User: The target is ribosome-binding factor A.

Target sequence: MSNRVVPQDGIPLRGKKVNSLLEREISKIILRDLAFSPEILVTLTRVEATSNLIEAKVYISVYPEKKSDEVIKNLNREVHDIQKKINKLLRMRPVPRIRFVKDEIISHAGKIEQLLSQLKKDEK

Starting minibinder: SDEERKKKFNELLKGFKEELRKLKKDVLVKYLEEEYDKYMKEFGEDDIEKAVDFVGATAYDVYRMTYIFSKGKVPKKLKKLMKEIKDIILQ

This is the structural model for those sequences.
Amino acid sequence: MSNRVVPQDGIPLRGKKVNSLLEREISKIILRDLAFSPEILVTLTRVEATSNLIEAKVYISVYPEKKSDEVIKNLNREVHDIQKKINKLLRMRPVPRIRFVKDEIISHAGKIEQLLSQLKKDEK
Amino acid sequence: SDEERKKKFNELLKGFKEELRKLKKDVLVKYLEEEYDKYMKEFGEDDIEKAVDFVGATAYDVYRMTYIFSKGKVPKKLKKLMKEIKDIILQ
């Protein structure tokens, strides 16, 4: 009789579960530990891990749009430190190597622009 | 417990929304309520802590939009409520 598989914490996560886990933890790291100018909104929109779980793209939406490239560059400059925090928080092995990419689907940034525009109209 | 955390979070969120309404930021209150319903529907039964964390992150976005629109002049009570919300979701 073969031994039973180790409980869930010893089993590698599937891509969808890995994406959800990374989305939650990276969002908290961004909220807790990263300082952006008060006028810049940085939002994690999704995570896409590869099927072999070696790499993961972390999609970031930035308001205003003109700051997007700068923010992505800065996030990737700090990615080693962010990766170390994720590695300590997650008990899976290996943890996918993350990199930040610009979310080219601008629906979230467009929603923020819409909300700010509506606030301006309601002011009067 | 997860239910106590959710209850405390919902109390803070209620106060946060009330302060936004006093500032006539009803558009942002509506947005936050829509996102609340979305995340609670999607995660609320299976992973209530994730739902709370994402709604909390949305509240921070709303706080930052309020900051931007008000050119940095945010009432102390709203700032305090935001800090308390962050404390819940970052623990």

Model: All structures and effects on binding here are computed rather than measured, so they may be mistaken.

User: What does E49D do to the binder?

Model: Predicted binding is essentially unchanged. E49, in the binder's third helix, forms a salt bridge with target R24, which the shorter aspartate only grazes. That bridge seems dispensable here, and the starting sequence remains the working design.

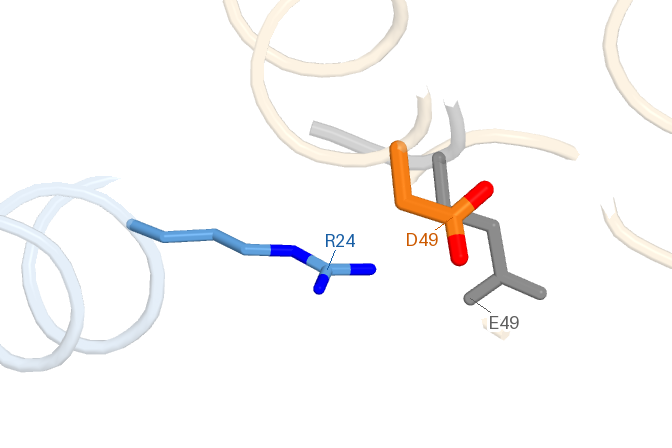
E49D beside target R24, with the old side chain gray, the new one orange and target residues blue. Dashes in these pictures mark polar contacts in a single prediction; a bond that most other predictions lack is treated as absent in the text.

User: What about Y60G, R64K and Y67F together?

Model: This variant ranks worse. In the third helix, binder Y60 rests on target L31 and binder Y67 on target P38, while binder R64 hydrogen-bonds to the target backbone at S37, P38 and I40. The variant cannot be placed reliably, so its contacts are unknown, and no single replacement can be blamed.

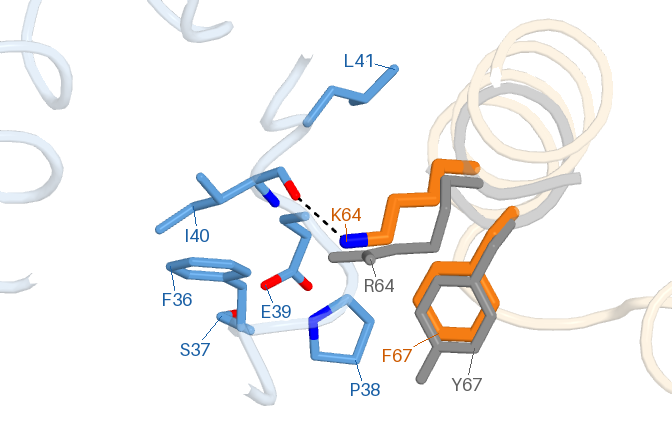
R64K and Y67F beside target residues F36 through L41.

User: And F54M?

Model: It ranks about level and is not kept. Binder F54 lies against target E23 and R24, whereas methionine finds no lasting partner, suggesting that the ring contributes little in this pose.

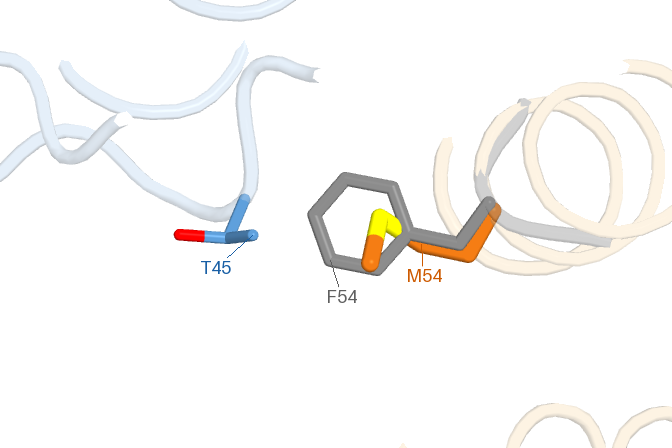
F54M near target T45, with the old binder laid onto the new pose.

User: How does R21K fare?

Model: It is computed to be neutral and is left out. Neither side chain engages the target steadily from this first-helix position. Elsewhere, binder Y60 gains target L34 and binder F54 loses target R24.

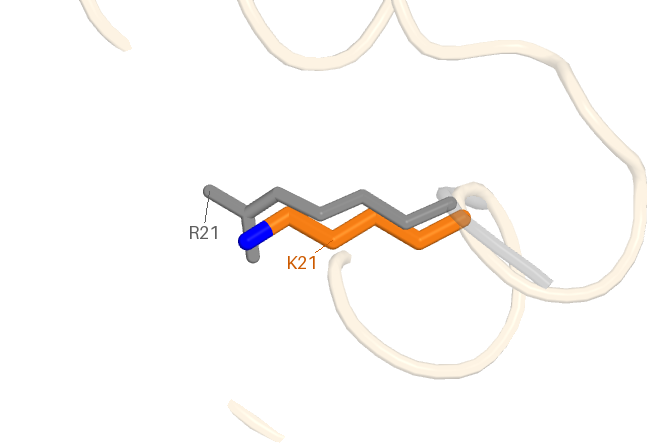
R21K, with no target residue close enough to draw.

User: What happens with V27L, Y67I and I68R?

Model: The combination underperforms in silico. Binder V27, in the second helix, touches target Q118 and L119. In the third, Y67 meets target P38, and I68 sits against target E39, L41 and Y63. Arginine may suit that partly nonpolar patch poorly, but the variant has no dependable pose and the replacements are not separated.

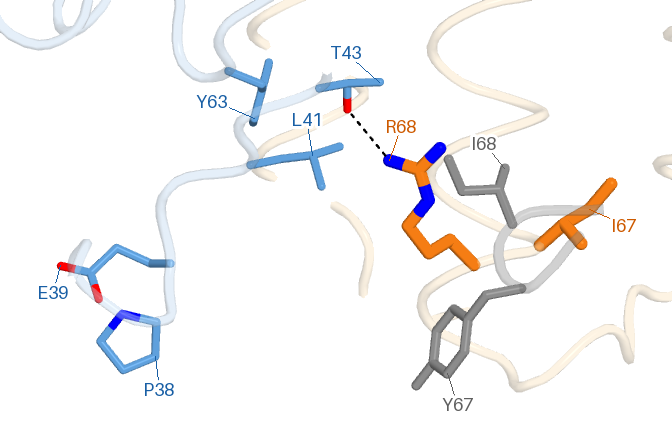
I68R and Y67I with target P38, E39, L41, T43 and Y63.

User: What does F69E do?

Model: Predicted binding is reduced. Binder F69, in the third helix, lies against target L119, K120 and E123, and with glutamate no clear binding arrangement emerges. Losing a broad nonpolar ring and putting an acid near target E123 are both plausible causes.

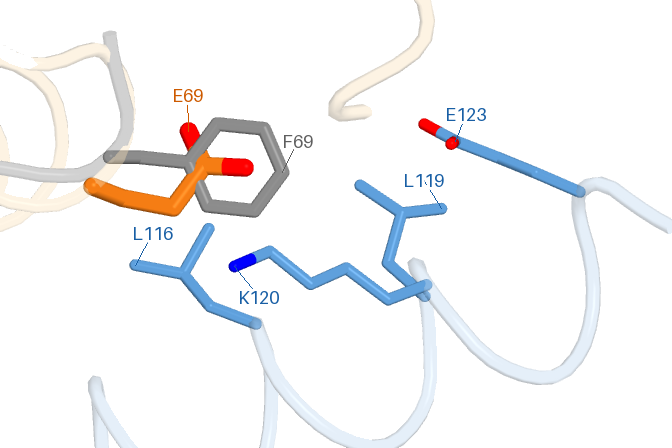
F69E with target L116, L119, K120 and E123.

User: And R64W?

Model: It is computed to be unfavorable. Besides bonding to the target's loop backbone, binder R64 leans on target P38 and L41. The variant's placement is uncertain, but a rigid indole probably cannot reproduce arginine's flexible reach and hydrogen bonding.

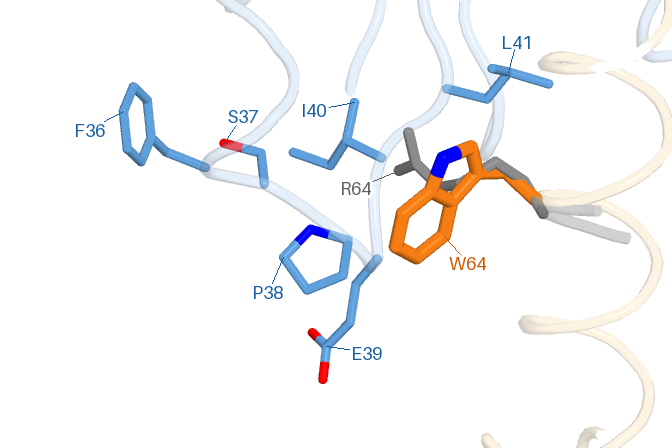
R64W beside target residues F36 through L41.

User: How about K25Y, D53M and K86M?

Model: This variant outperforms the start in silico and becomes the working design. Binder D53, in the third helix, has salt bridges to target R24 and K28, which methionine trades for packing against target S27 and K28. Binder loop position 25 still touches target L119, and position 86 in the fourth helix still touches target L31.

The pose also shifts, giving binder Y31 a hydrogen bond to target H108 and contact with I112, while binder L28 moves from target L119 to L116. This variant alone cannot apportion the credit.

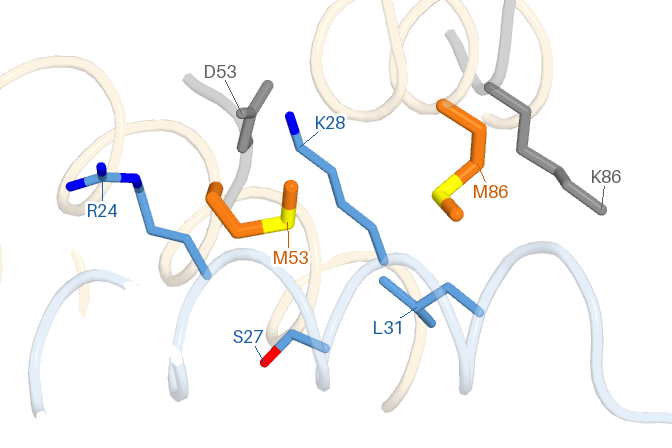
D53M and K86M with target R24, S27, K28 and L31.

User: What does E49S do on that background?

Model: It ranks worse. Binder E49 now only brushes target R24 and K28, and serine brushes just R24, while binder Y39 gains a hydrogen bond to target H108. Since aspartate is tolerated in the starting design, negative charge near these basic residues may matter more than a particular bridge.

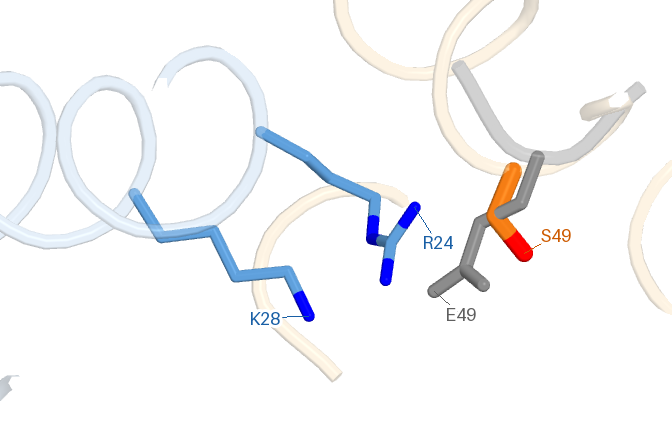
E49S with target R24 and K28.

User: And Y39D?

Model: Predicted binding is improved, so Y39D joins the working design. Binder Y39, in the second helix, scarcely reaches target H108, and aspartate has no stable contact. Elsewhere, binder V27, L28 and M65 gain target Q118, L119 and L115 respectively, while other contacts go, including binder Y31's hydrogen bond to target H108. These exchanges do not clearly explain the gain.

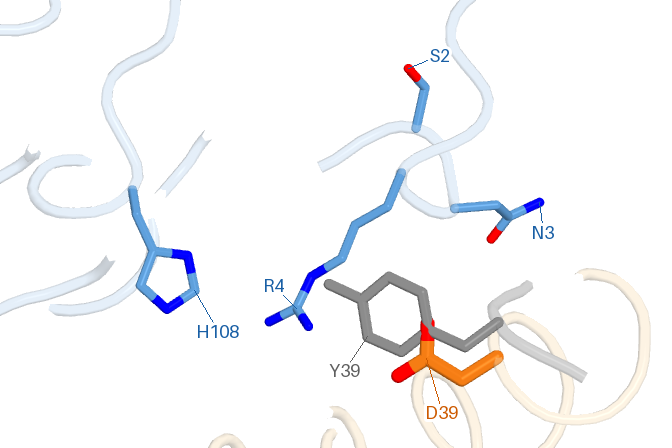
Y39D with target S2, N3, R4 and H108.

User: What about Y25F?

Model: The ranking hardly moves, and tyrosine stays. Either ring rests on target L119, so the hydroxyl appears unnecessary in this binder loop.

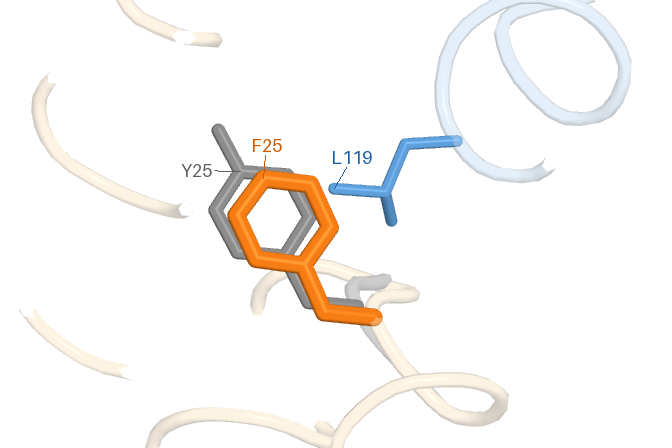
Y25F beside target L119.

User: What happens with M53D?

Model: The reversal underperforms in silico. Binder M53 now spans target R24, S27, K28 and L31. Aspartate restores salt bridges to target R24 and K28, but binder D47 and E49 lose theirs to the same residues, and binder R5 comes near the like-charged target R24. A longer side chain may serve better by covering this helix face while leaving its charges to neighboring acids.

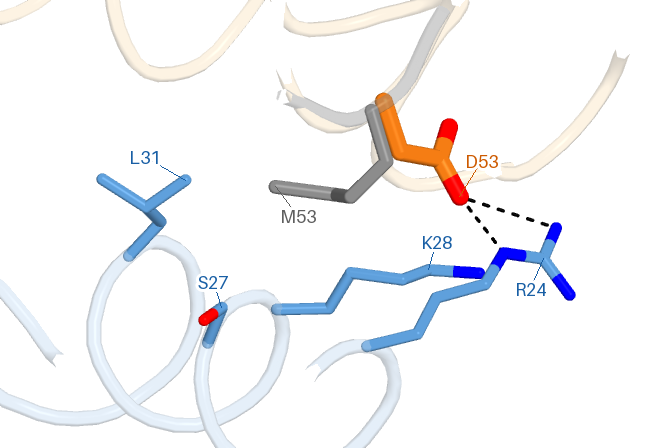
M53D with target R24, S27, K28 and L31.

User: And M53R with F54V and I89V?

Model: Predicted binding is about the same, so the working design stands. Binder R53 keeps methionine's contact with target R24 and forms a salt bridge to target E23, though binder D47, E49 and K50 lose polar contacts. Binder position 54 goes from marginal contact to nothing steady, and 89 remains marginal. Position 53 seems to accept a long charged side chain too, although the replacements could offset one another.

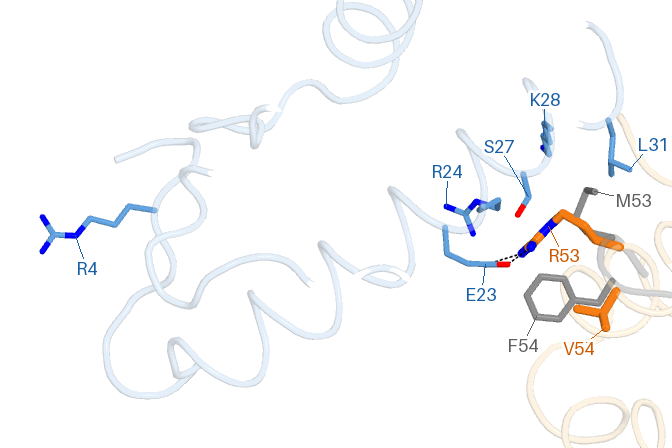
M53R and F54V with target R4, E23, R24, S27, K28 and L31.

User: How does F69Y fare?

Model: It is computed to be unfavorable. Binder F69 contacts target L119, K120 and E123, whereas tyrosine contacts L116 and K120, and binder M65 loses target L115. Taken with F69E, this suggests that the site dislikes added polarity, even a hydroxyl.

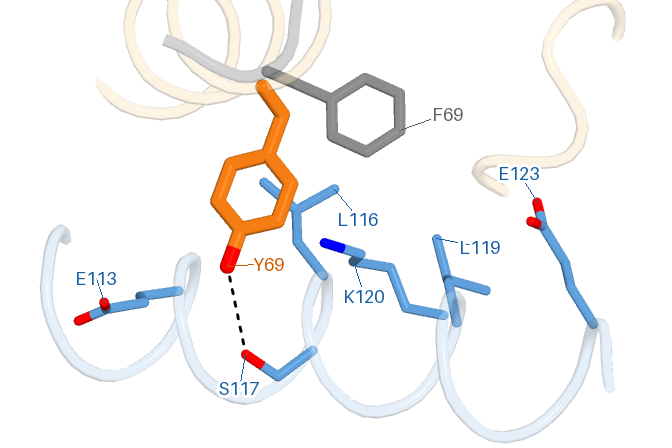
F69Y with target E113, L116, S117, L119, K120 and E123.

User: What about R64A, I68W and F69I?

Model: Together they rank worse. Binder A64 still touches target L41 but loses arginine's hydrogen bond to the target I40 backbone. Binder W68 keeps isoleucine's contacts with target E39 and L116, adds P38, L41 and Y63, and bonds to the P38 backbone. Binder I69 exchanges target E123 for L116. The broader contact at 68 may fail to repay losses at 64 or 69, but their effects are not isolated.

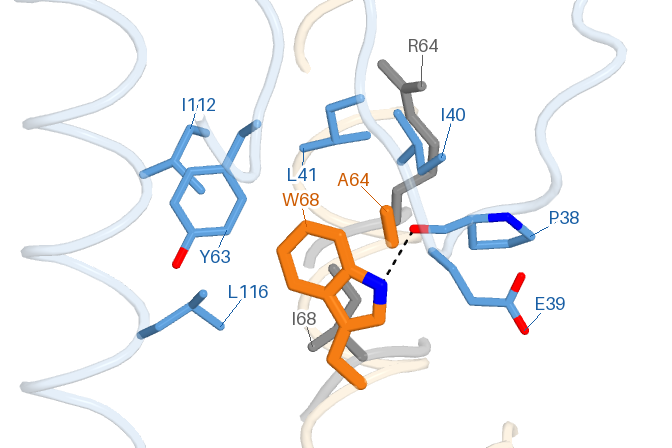
I68W and R64A with target P38 through L41, Y63, I112 and L116.

User: And I89T?

Model: It makes no appreciable difference in silico and is not kept. Binder I89, in the fourth helix, skims target K28 and L31, and threonine skims only K28, as befits a peripheral position. Binder E35 also picks up target M1.

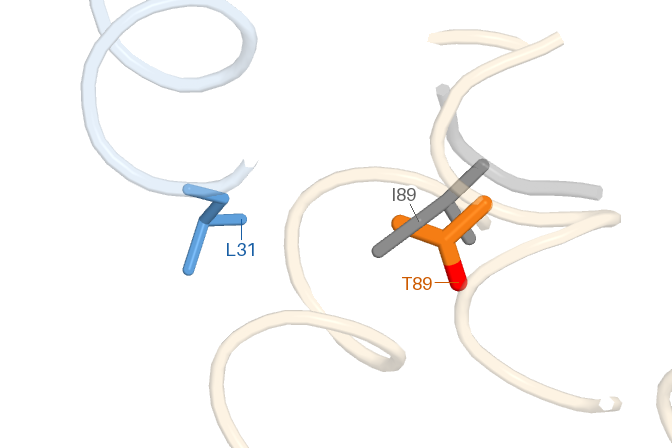
I89T near target L31.

User: What does A57L do?

Model: It ranks better and enters the working design. Binder A57, in the third helix, hardly reaches target L31, whereas leucine settles against T43 on a target strand, plausibly filling space that alanine leaves open. The pose shifts too, with binder V27 and L28 moving from target Q118 and L119 to L115 and L116, so the benefit may not be wholly local.

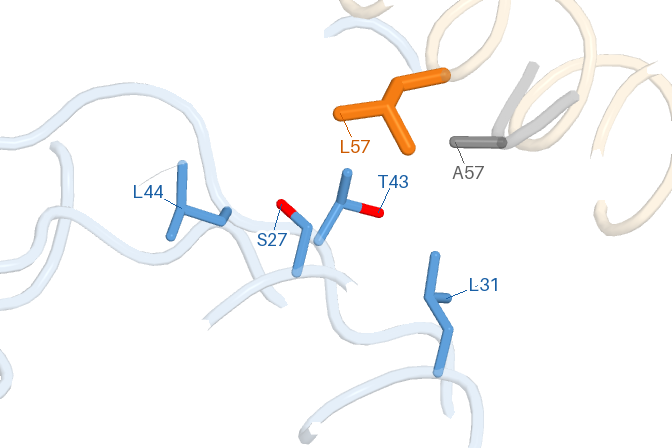
A57L with target S27, L31, T43 and L44.

User: How about Y60A?

Model: Predicted binding is sharply reduced. Binder Y60 reaches both L31 on a target helix and L41 on a target strand, while alanine holds neither. The large ring probably acts as an anchor between these nonpolar side chains.

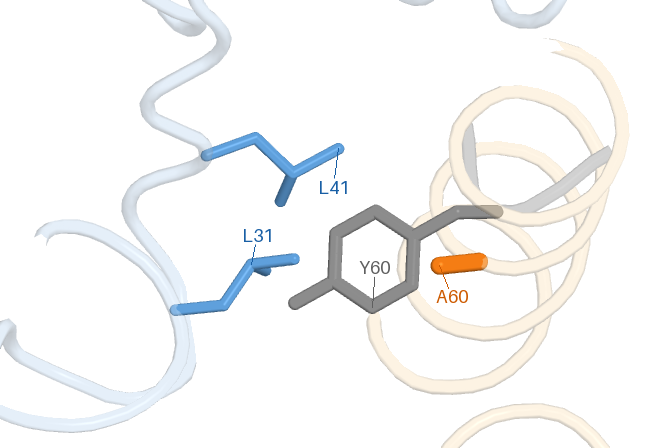
Y60A with target L31 and L41.

User: What happens with D61K, M65N and L90Y?

Model: This variant ranks far worse. Binder D61 hydrogen-bonds to target T43, and binder M65 nestles among target L41, Y63, A109, I112 and E113. In the fourth helix, binder L90 lies along target K28, L31 and R32. No trustworthy pose emerges after the replacements. Charge reversal, lost nonpolar packing or added bulk could each contribute.

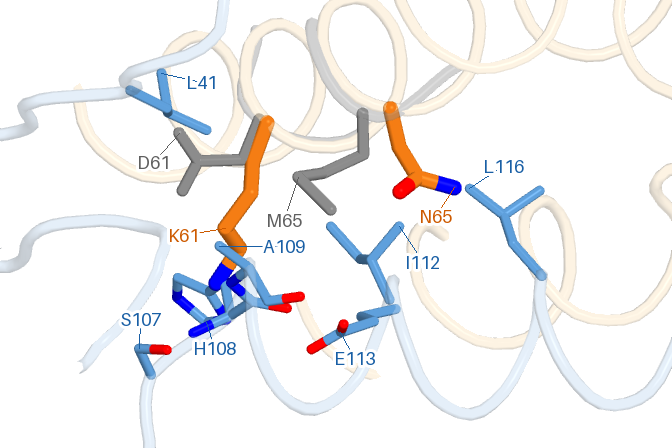
M65N and D61K near target L41, H108, A109, I112 and E113, with the variant laid onto the earlier design's pose.

User: Which design ranks best overall, and what does this target want from a binder?

Model: The best carries K25Y, Y39D, D53M, A57L and K86M. It ranks far better than the start, and its interface is predicted with confidence.

Final sequence: SDEERKKKFNELLKGFKEELRKLKYDVLVKYLEEEYDKDMKEFGEDDIEKAVMFVGLTAYDVYRMTYIFSKGKVPKKLKKLMKEIMDIILQ

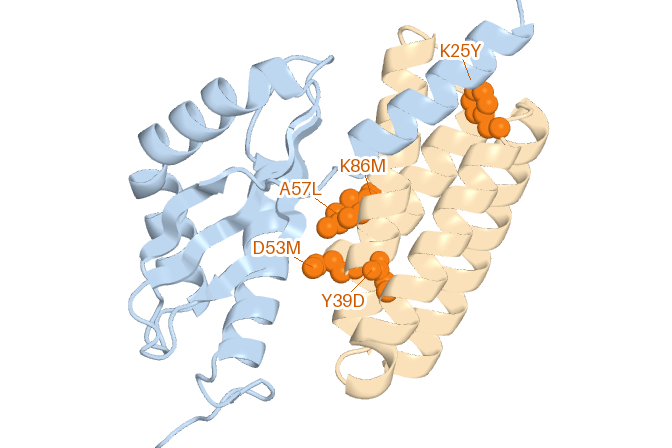
The whole final complex, with the target pale blue, the binder pale orange and side chains that differ from the start as orange spheres.

The predictions favor a largely nonpolar face on the binder's third helix. That means a long side chain such as methionine at 53 along target E23 and R24, leucine at 57 against target T43, a large ring at 60 across target L31 and L41, and phenylalanine at 69 against target E113 and L116. They also favor arginine at binder position 64, bonding to the target's loop backbone, and an acid at 49 near target R24. Aspartate is preferred to tyrosine at binder position 39, for unclear reasons.

Binder Y25, V27, L28 and Y31 cover the target helix around I112, L115, L116 and L119. Binder D61, M65, I68 and L90 also look worth preserving, although the evidence comes only from contacts and combined replacements. Binder positions 21, 54 and 89 appear more forgiving.

The predictions disfavor stripping the binder's ring at 60, adding polarity at 69, or placing tryptophan at 64 or serine at 49. They also disfavor aspartate at 53, despite the salt bridges it makes.